# Fitting a minibinder to the helices of bacterial ferritin

This site on bacterial ferritin posed a problem of mixed chemistry. Its helices displayed leucine, methionine and tyrosine among amides and charged groups, so a binder had to cover nonpolar surface while compensating polar neighbours for the water they lost.

Target sequence: MQGHPEVIDYLNTLLTGELAARDQYFIHSRMYEDWGFSKLYERLNHEMEEETQHADALLRRILLLEGTPRMRPDDIHPGTTVPEMLEADLKLERHVRAALAKGIALCEQHKDFVSRDILKAQLADTEEDHAYWLEQQLGLIARMGLENYLQSQI

Starting minibinder, 68 residues: VSEETLTAREAREALEELFRRLASSPQGQEILEKVGRKQKLTRAELEFIARPFAAQDAAFAARRRRRR

A model of the two together, with the target as the first chain:
């Protein structure tokens, strides 16, 4: 099936972003594990696995549309402390949300409704799942203090 | 005026409700006083704060299983 070139190109832009998110969450999850924050580790490892699934769906769609996948992740900016890492992840989620919303509009413009539906599912995961959780964690740090927050994550 | 996302608003409002409920009980007031003095909370006090997240923890655990 031959897809629209603009859609294929944008799916590839999303793919390289999802691969970067996977890599950033992979690094952060292993840092949390090394530091003994098991709850943070388990959550971020799960999010890394979800980004892998998102990348897989984009990759399969690009191939079905007879496009060539770009398998080079975007640059990442891991944090070095727990608050920095949570903030970096939230910034990344907001960027991905904006990119997905633009992709949905592009897919609708070209009447590629199957691609649009793939992106809608990923948008819901970003906003209703990880971004919400990240906002809560940063809010908890602000309200109970970093040391008490970290103790709660062991 | 709020320029925050719907997601950010929902997370903030949930935390406001959590801390409002803390302030409404003697145990919660003691916890908030300790937080204000930057004192360490006990495991029991940390678990008391964490109770509202039980539904979130359950949803997270359910998503760890693959959906087909």
């Amino acid at each position: 099936m031959q897809g629209h070139p603009e859609v294929i190109d944008y799916l590839n832009t999303l793919l390289t972003g999802e691969l970067a998110a996977r890599d950033q969450y992979f690094i952060h999850s292993r840092m949390y594990e090394d530091w003994g924050f098991s709850k943070l580790y388990e959550r971020l490892n799960h999010e890394m696995e979800e980004e892998t699934q998102h990348a897989d769906a984009l990759l399969r769609r690009i191939l079905l549309l007879e496009g060539t996948p770009r398998m080079r992740p975007d640059d990442i900016h891991p944090g070095t402390t727990v608050p920095e890492m949570l903030e970096a992840d939230l910034k990344l989620e907001r960027h991905v949300r904006a990119a997905l919303a633009k992709g949905i509009a592009l897919c609708e413009q070209h009447k590629d409704f199957v691609s649009r539906d793939i992106l809608k599912a990923q948008l819901a995961d970003t906003e209703e799942d990880h971004a919400y959780w990240l906002e809560q964690q940063l809010g908890l740090i602000a309200r109970m203090g970093l040391e008490n927050y970290l103790q709660s994550q062991i | 005026v709020s320029e925050e996302t719907l997601t950010a608003r929902e997370a903030r409002e949930a935390l406001e409700e959590l801390f409002r409920r803390l302030a409404s009980s003697p145990q919660g007031q003691e916890i908030l006083e300790k937080v204000g003095r930057k004192q360490k909370l006990t495991r029991a006090e940390l678990e008391f704060i964490a109770r509202p997240f039980a539904a979130q923890d359950a949803a997270f655990a359910a998503r760890r299983r693959r959906r087909r």

All structures and binding outcomes here were predicted by a model rather than measured. Each mutant was made from, and compared with, the best design so far, called the template.

## T7N/A11W/L41H

In the binder's first helix, Thr7 lay against ferritin's Ala131 and Tyr132, and Ala11 against its Tyr132 and Glu135. The binder's loop residue Leu41 met target Asn148 through packing and a backbone hydrogen bond.

This mutant's predicted affinity sank far below the template's, and no reliable pose emerged. Tryptophan may have been too large for alanine's space, but any of the replacements could have been responsible.

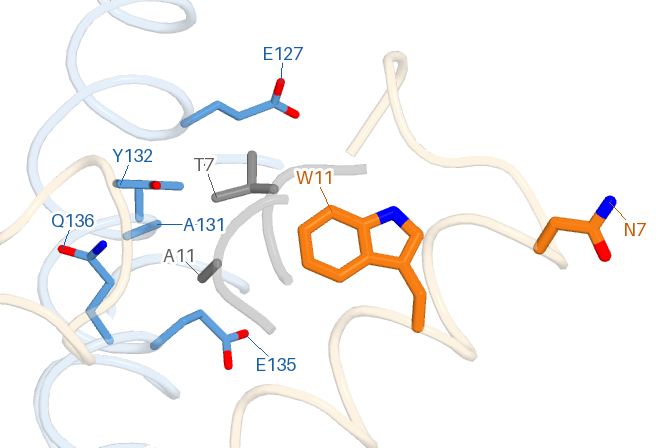
A11W and T7N, laid onto the template's pose near target Tyr132 and Glu135, with old side chains gray, new ones orange and target residues blue. Throughout, dashed lines are the polar contacts of just the one model drawn; the text follows the consensus of the predictions, so the two can differ.

## L15F

Binder Leu15, in the first helix, nestled among target Gln136, Gly139, Leu140 and Arg143.

The computed effect of L15F on target engagement was a severe reduction, with no dependable placement. Since phenylalanine is also hydrophobic, its larger, rigid ring was the likely difficulty.

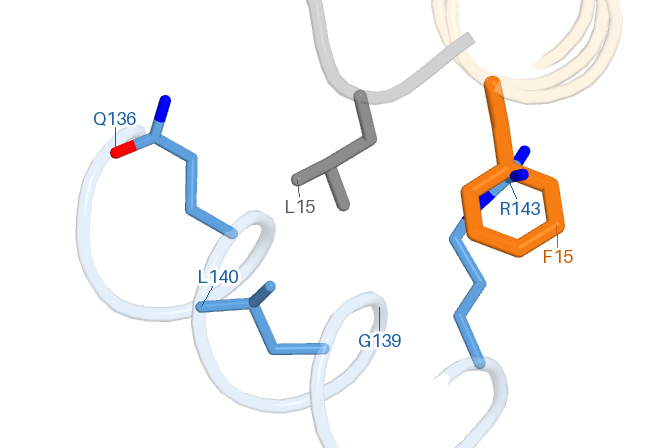
L15F, laid onto the template's pose beside target Gln136, Gly139, Leu140 and Arg143.

## F60D

In the binder's third helix, Phe60 rested against target Arg43 and His46.

The F60D mutant was predicted to bind far less tightly, and its position was uncertain. Aspartate might seem a natural partner for arginine, but it probably could not substitute for the ring's broad packing surface.

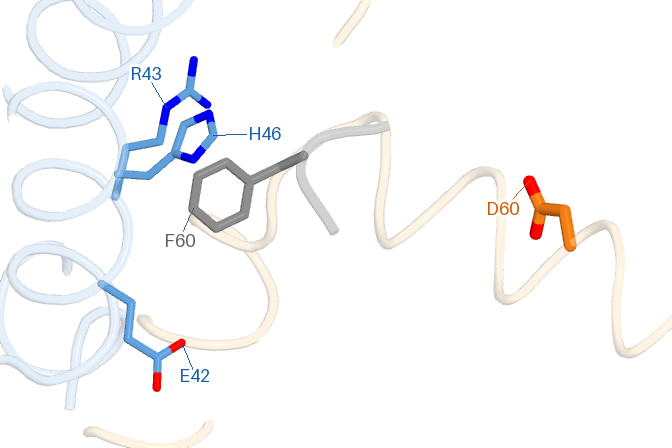
F60D, laid onto the template's pose near target Arg43 and His46.

## F53H

Binder Phe53, also in the third helix, covered target Gln136 and Leu140.

I'd call F53H a heavy loser for predicted binding. No trustworthy complex remained to inspect, though a smaller, more polar ring plausibly made a poor neighbour for ferritin's leucine.

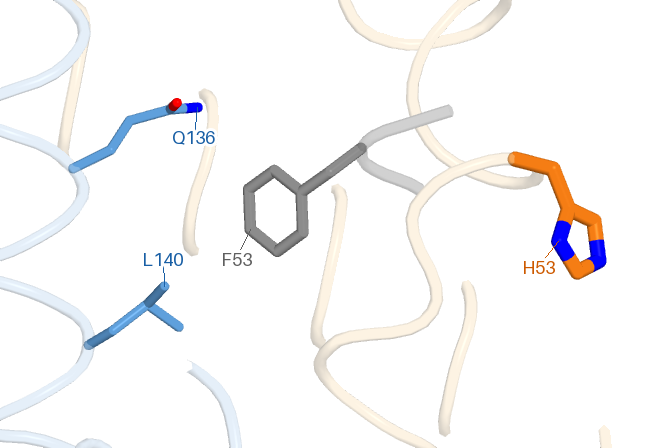
F53H, laid onto the template's pose beside target Gln136 and Leu140.

## F53Y

This replacement added a hydroxyl to the same binder ring, which faced target Gln136 and Leu140.

Modelled binding after F53Y was greatly reduced, without a credible pose. My tentative reading was that the hydroxyl crowded the contact or was costly to strip of water.

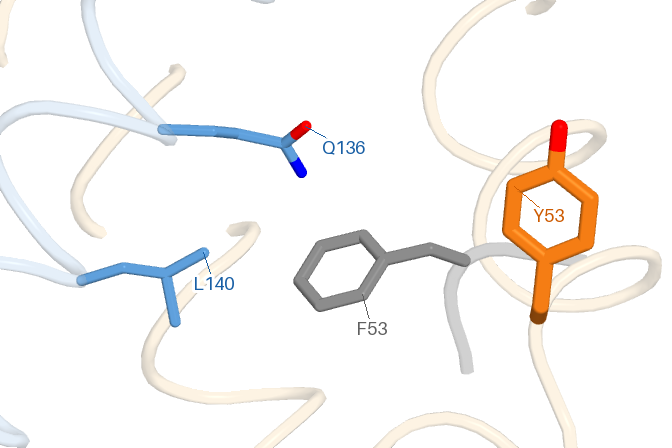
F53Y, laid onto the template's pose beside target Gln136 and Leu140.

## A14S

Ala14, in the binder's first helix, only grazed target Tyr132 and Gln136.

As far as predicted binding went, A14S was beneficial. Serine hydrogen-bonded to both residues, apparently supplying a polar partner with little extra bulk. This mutant became the template.

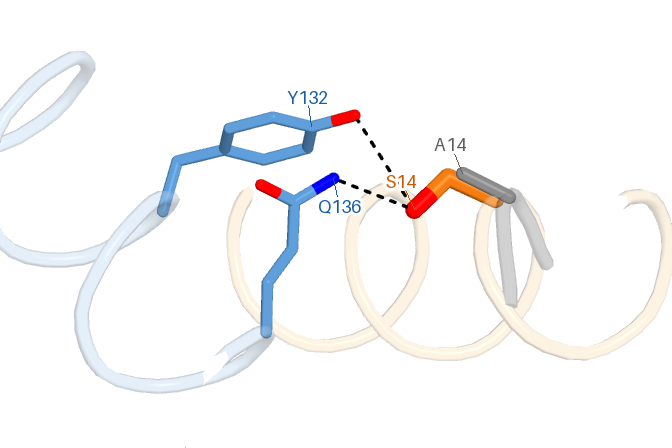
A14S beside target Tyr132 and Gln136.

## R67E

Arg67, in the binder's tail, lay against target Ala121 and Asp125, forming a salt bridge with the latter.

The R67E mutant's predicted affinity stayed about level with the template's. Glutamate made no lasting contact, suggesting that the bridge had contributed little. The replacement was not kept.

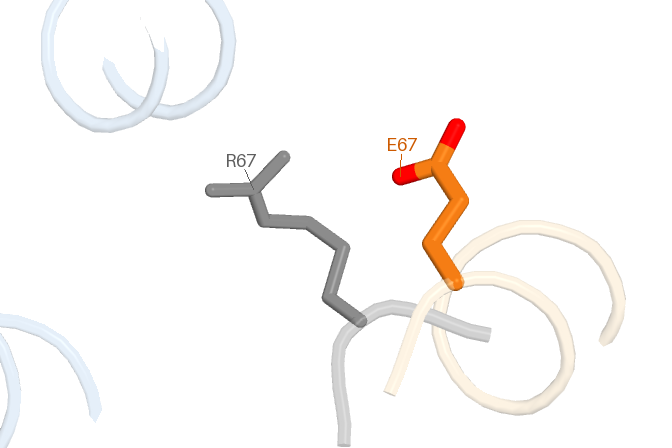
R67E, with the old binder laid onto the new pose and no target residue near enough to draw.

## F53Y with Ser14 present

Tyrosine again replaced binder Phe53 opposite target Gln136 and Leu140, now in the serine-bearing template.

Its effect on computed engagement was again a steep reduction, with no convincing pose. The serine's hydrogen bonds apparently could not offset the cost.

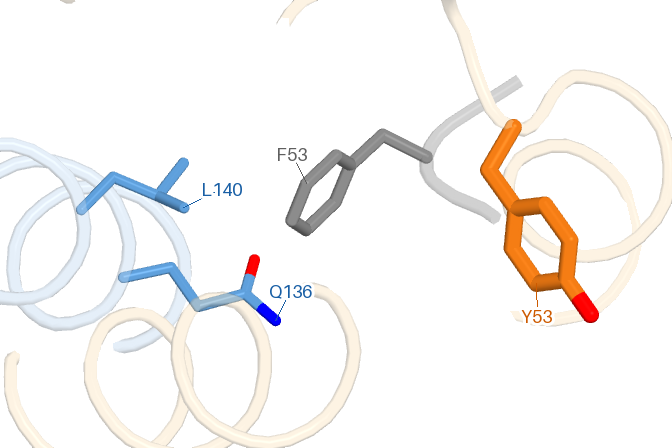
F53Y, laid onto the A14S template's pose beside target Gln136 and Leu140.

## Q39E/K40R/A50G

In the binder's loop, Gln39 made a backbone hydrogen bond to target Asn148, while Lys40 brushed ferritin's Asn148 and Gln151. Binder Ala50, in the third helix, had no steady target partner.

This mutant was expected to bind about as tightly as the template, which was retained. Binder Glu39 preserved the backbone bond, Arg40 skimmed target Glu147 and Asn148, and Gly50 stayed uninvolved. These side chains probably carried little of the interface.

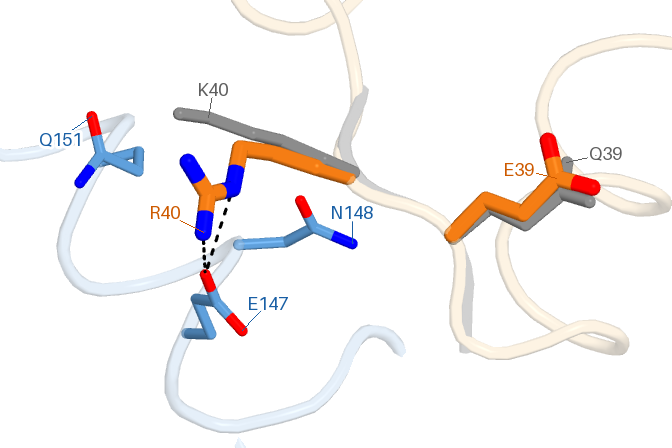
K40R and Q39E near target Glu147, Asn148 and Gln151.

## L41K/L46K/F53M

Binder Leu41 held target Asn148, and third-helix Leu46 pressed against ferritin's Asn148, Gln151 and Ser152. Binder Phe53 covered target Gln136 and Leu140.

I'd count this combination a major loss for predicted binding. The model could not place it reliably. Burying lysine charges or losing the ring could each have hurt, and their effects were inseparable.

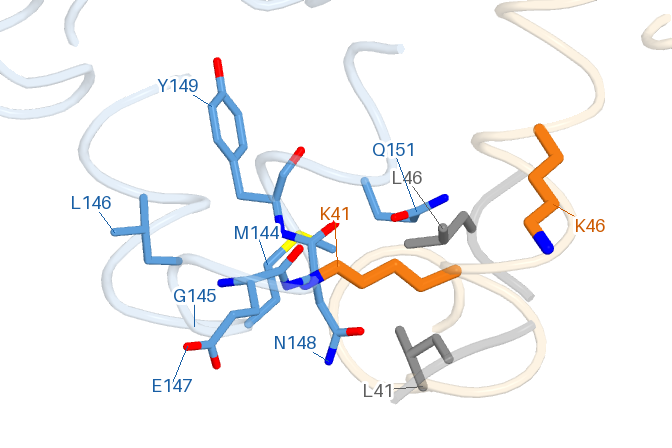
L46K and L41K, laid onto the template's pose near target Met144, Asn148 and Gln151.

## T7E/E16D/K40R

Binder Thr7 lay on target Ala131 and Tyr132, and Glu16, further along that helix, just reached target Arg143. Binder Lys40 brushed target Asn148 and Gln151.

Predicted binding after these replacements appeared unchanged, so the template stayed. Yet binder Glu7, Asp16 and Arg40 formed salt bridges with target Arg97, Arg143 and Glu147, respectively. Binder Arg12 and Leu15 also gained backbone hydrogen bonds to target Arg143, while binder Phe19 left target Leu140. Exposed ion pairs compete with water, which may explain the poor return.

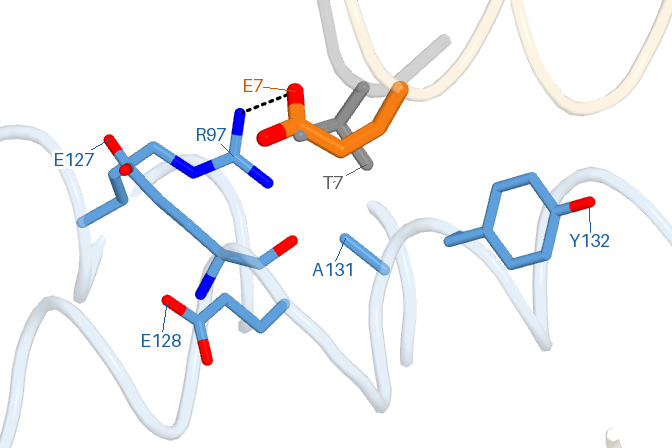
T7E near target Arg97, Ala131 and Tyr132.

## R67Y

Tyrosine replaced the binder's Arg67, which had touched target Ala121 and paired with target Asp125.

For modelled binding, R67Y was neutral and was not carried forward. The ring settled on target His46 and Glu50, but binder Ser14 lost its bond to target Tyr132, and binder Arg63 approached the like-charged target Arg43. Gains and losses may have cancelled.

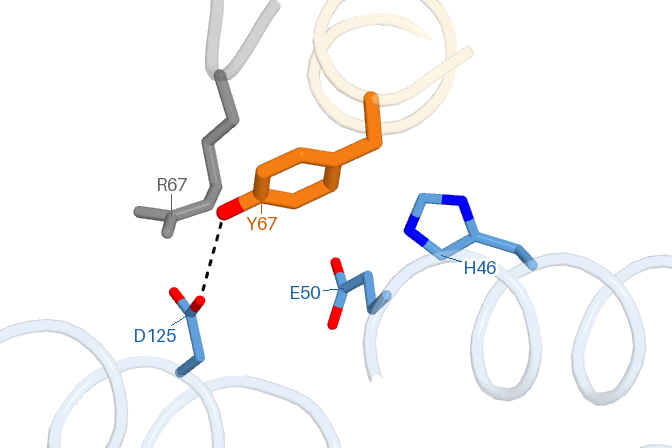
R67Y near target His46, Glu50 and Asp125, with the old binder laid onto the new pose.

## E16D/V35I/K40R

Val35, in the binder's second helix, contacted target Met144. Binder Glu16 grazed target Arg143, as Lys40 did ferritin's Asn148 and Gln151.

This mutant's predicted affinity rose above the template's, and all three replacements were carried forward. Binder Asp16 formed a salt bridge with target Arg143, which also gained a backbone hydrogen bond with binder Leu15. In the binder, Ile35 stayed on target Met144, Arg40 remained peripheral, and Phe19 lost target Leu140.

The larger isoleucine may have fitted the methionine better. However, the earlier mutant sharing E16D/K40R also carried T7E, so that comparison did not isolate V35I.

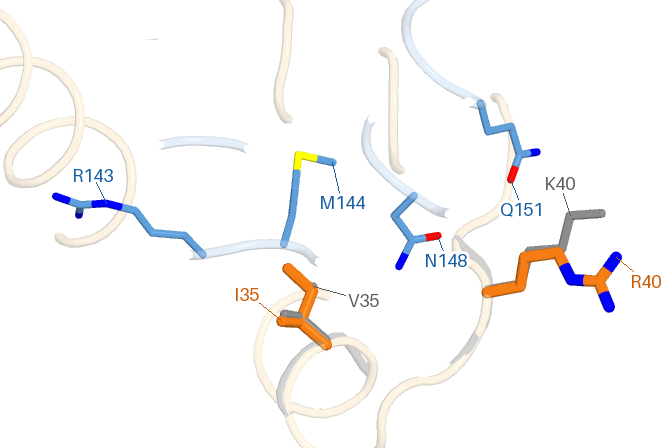
V35I and K40R near target Arg143, Met144, Asn148 and Gln151.

## R40T/Q56H/F60D

Binder Arg40 skimmed target Asn148 and Gln151. In the binder's third helix, Gln56 hydrogen-bonded to target Gln136, and Phe60 rested on target Arg43 and His46.

Their joint replacement reduced predicted engagement. On the binder, Thr40 remained marginal, His56 found no steady partner, and Asp60 packed and hydrogen-bonded with target Tyr132. Binder Phe19 regained target Leu140, but binder Arg63 lost its salt bridge to target Asp129. The new contacts seemingly did not repay those lost.

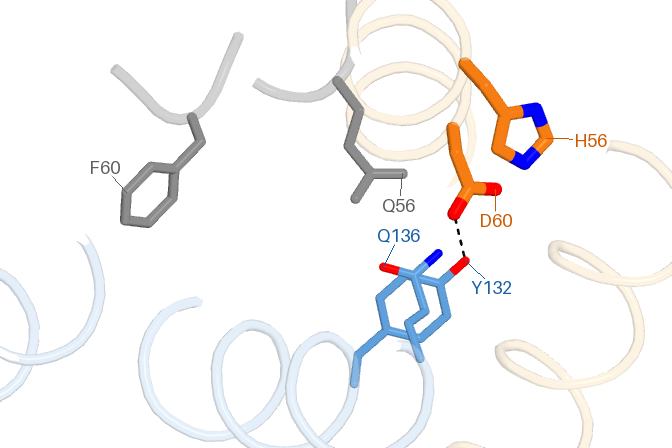
F60D and Q56H near target Tyr132 and Gln136, with the old binder laid onto the new pose.

## Q27R/Q39E/F53Y

The binder's second-helix Gln27 had no stable target contact, its Gln39 backbone bonded to target Asn148, and its Phe53 lay on target Leu140.

This mutant was predicted to bind less tightly than the template. Binder Arg27 stayed unengaged, Glu39 and Tyr53 preserved the old contacts, and Phe60 additionally reached target Asp129. The contacts did not explain the decline, although the earlier single replacements made tyrosine a suspect.

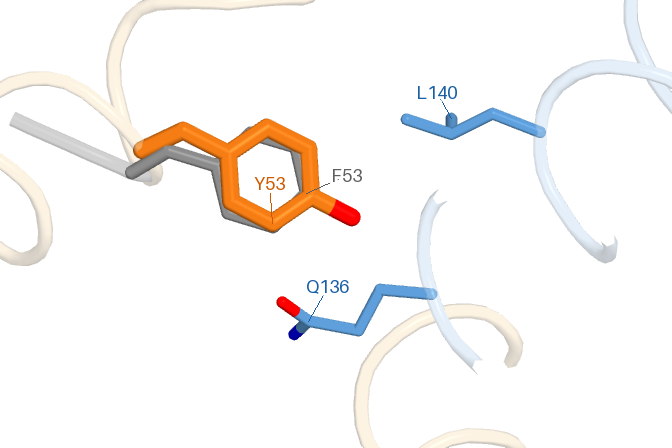
F53Y beside target Gln136 and Leu140.

## T5K/R63V/R64K

Thr5, in the binder's opening loop, grazed target Glu135. In its third helix, Arg63 paired with target Asp129, and Arg64 leaned on target His46.

I'd call this set a loser for computed binding. Binder Lys5 and Val63 lacked steady contacts, while Lys64 bridged to target Glu50 and Asp129. Binder Glu3 paired with target Arg97 but neared the like-charged target Glu127. Meanwhile, binder Ala8 left target Glu135, Phe60 left target Arg43, and Leu15 lost its backbone bond to target Arg143. These scattered losses probably outweighed the new bridges.

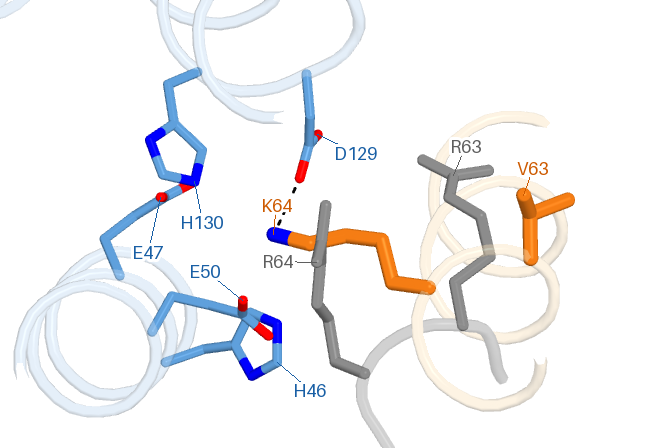
R64K and R63V near target His46, Glu50 and Asp129, with the old binder laid onto the new pose.

## E10D/L15R/I35R

The binder's first-helix Glu10 lay on target Tyr132, its Leu15 filled the patch around target Gly139 and Leu140, and its Ile35 touched target Met144.

Predicted binding after these replacements fell sharply, leaving no reliable pose. Arginines in nonpolar contacts near the positive target Arg143 were a plausible cause, though none was tested alone.

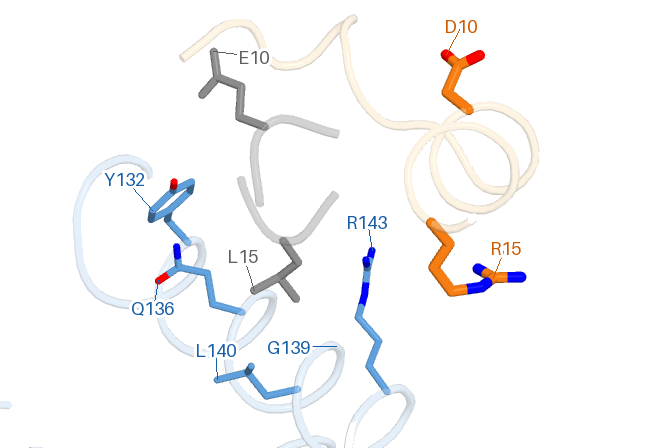
L15R and E10D, laid onto the template's pose near target Tyr132, Leu140 and Arg143.

## The final design and what ferritin wants

The best design carried A14S/E16D/V35I/K40R. It had a confidently modelled interface and was predicted to bind better than the starting minibinder.

Final sequence: VSEETLTAREARESLDELFRRLASSPQGQEILEKIGRKQRLTRAELEFIARPFAAQDAAFAARRRRRR

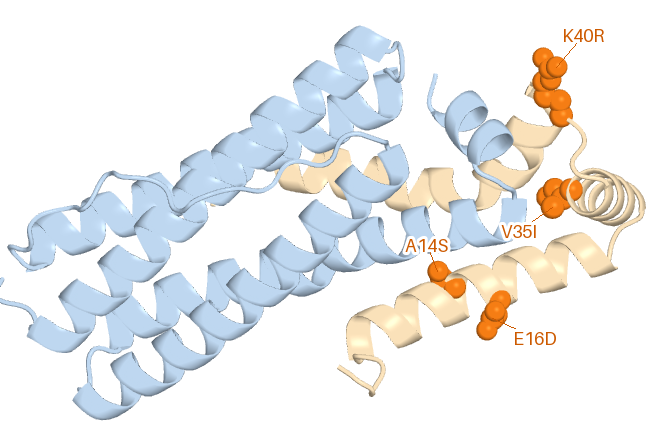
The final complex, with the target pale blue, the binder pale orange and side chains differing from the start as orange spheres.

The predictions favored closely fitted nonpolar side chains on the binder: Leu15 beside target Gly139 and Leu140, Phe53 on target Leu140, and Phe60 against target Arg43 and His46. Combined replacements gave less direct support for binder Leu41 and Leu46 around target Asn148, and Ile35 on target Met144.

Among polar binder residues, they favored a small hydrogen-bonding serine at position 14, which in the final complex bonded to target Gln136. With less certainty, they supported Asp16, Gln56 and Arg63 opposite target Arg143, Gln136 and Asp129, respectively. Binder positions 40 and 67 appeared tolerant.

The predictions disfavored a bulky ring at binder position 15, polar rings at 53, and charges in place of nonpolar packing. Extra salt bridges alone were no assurance of better predicted binding.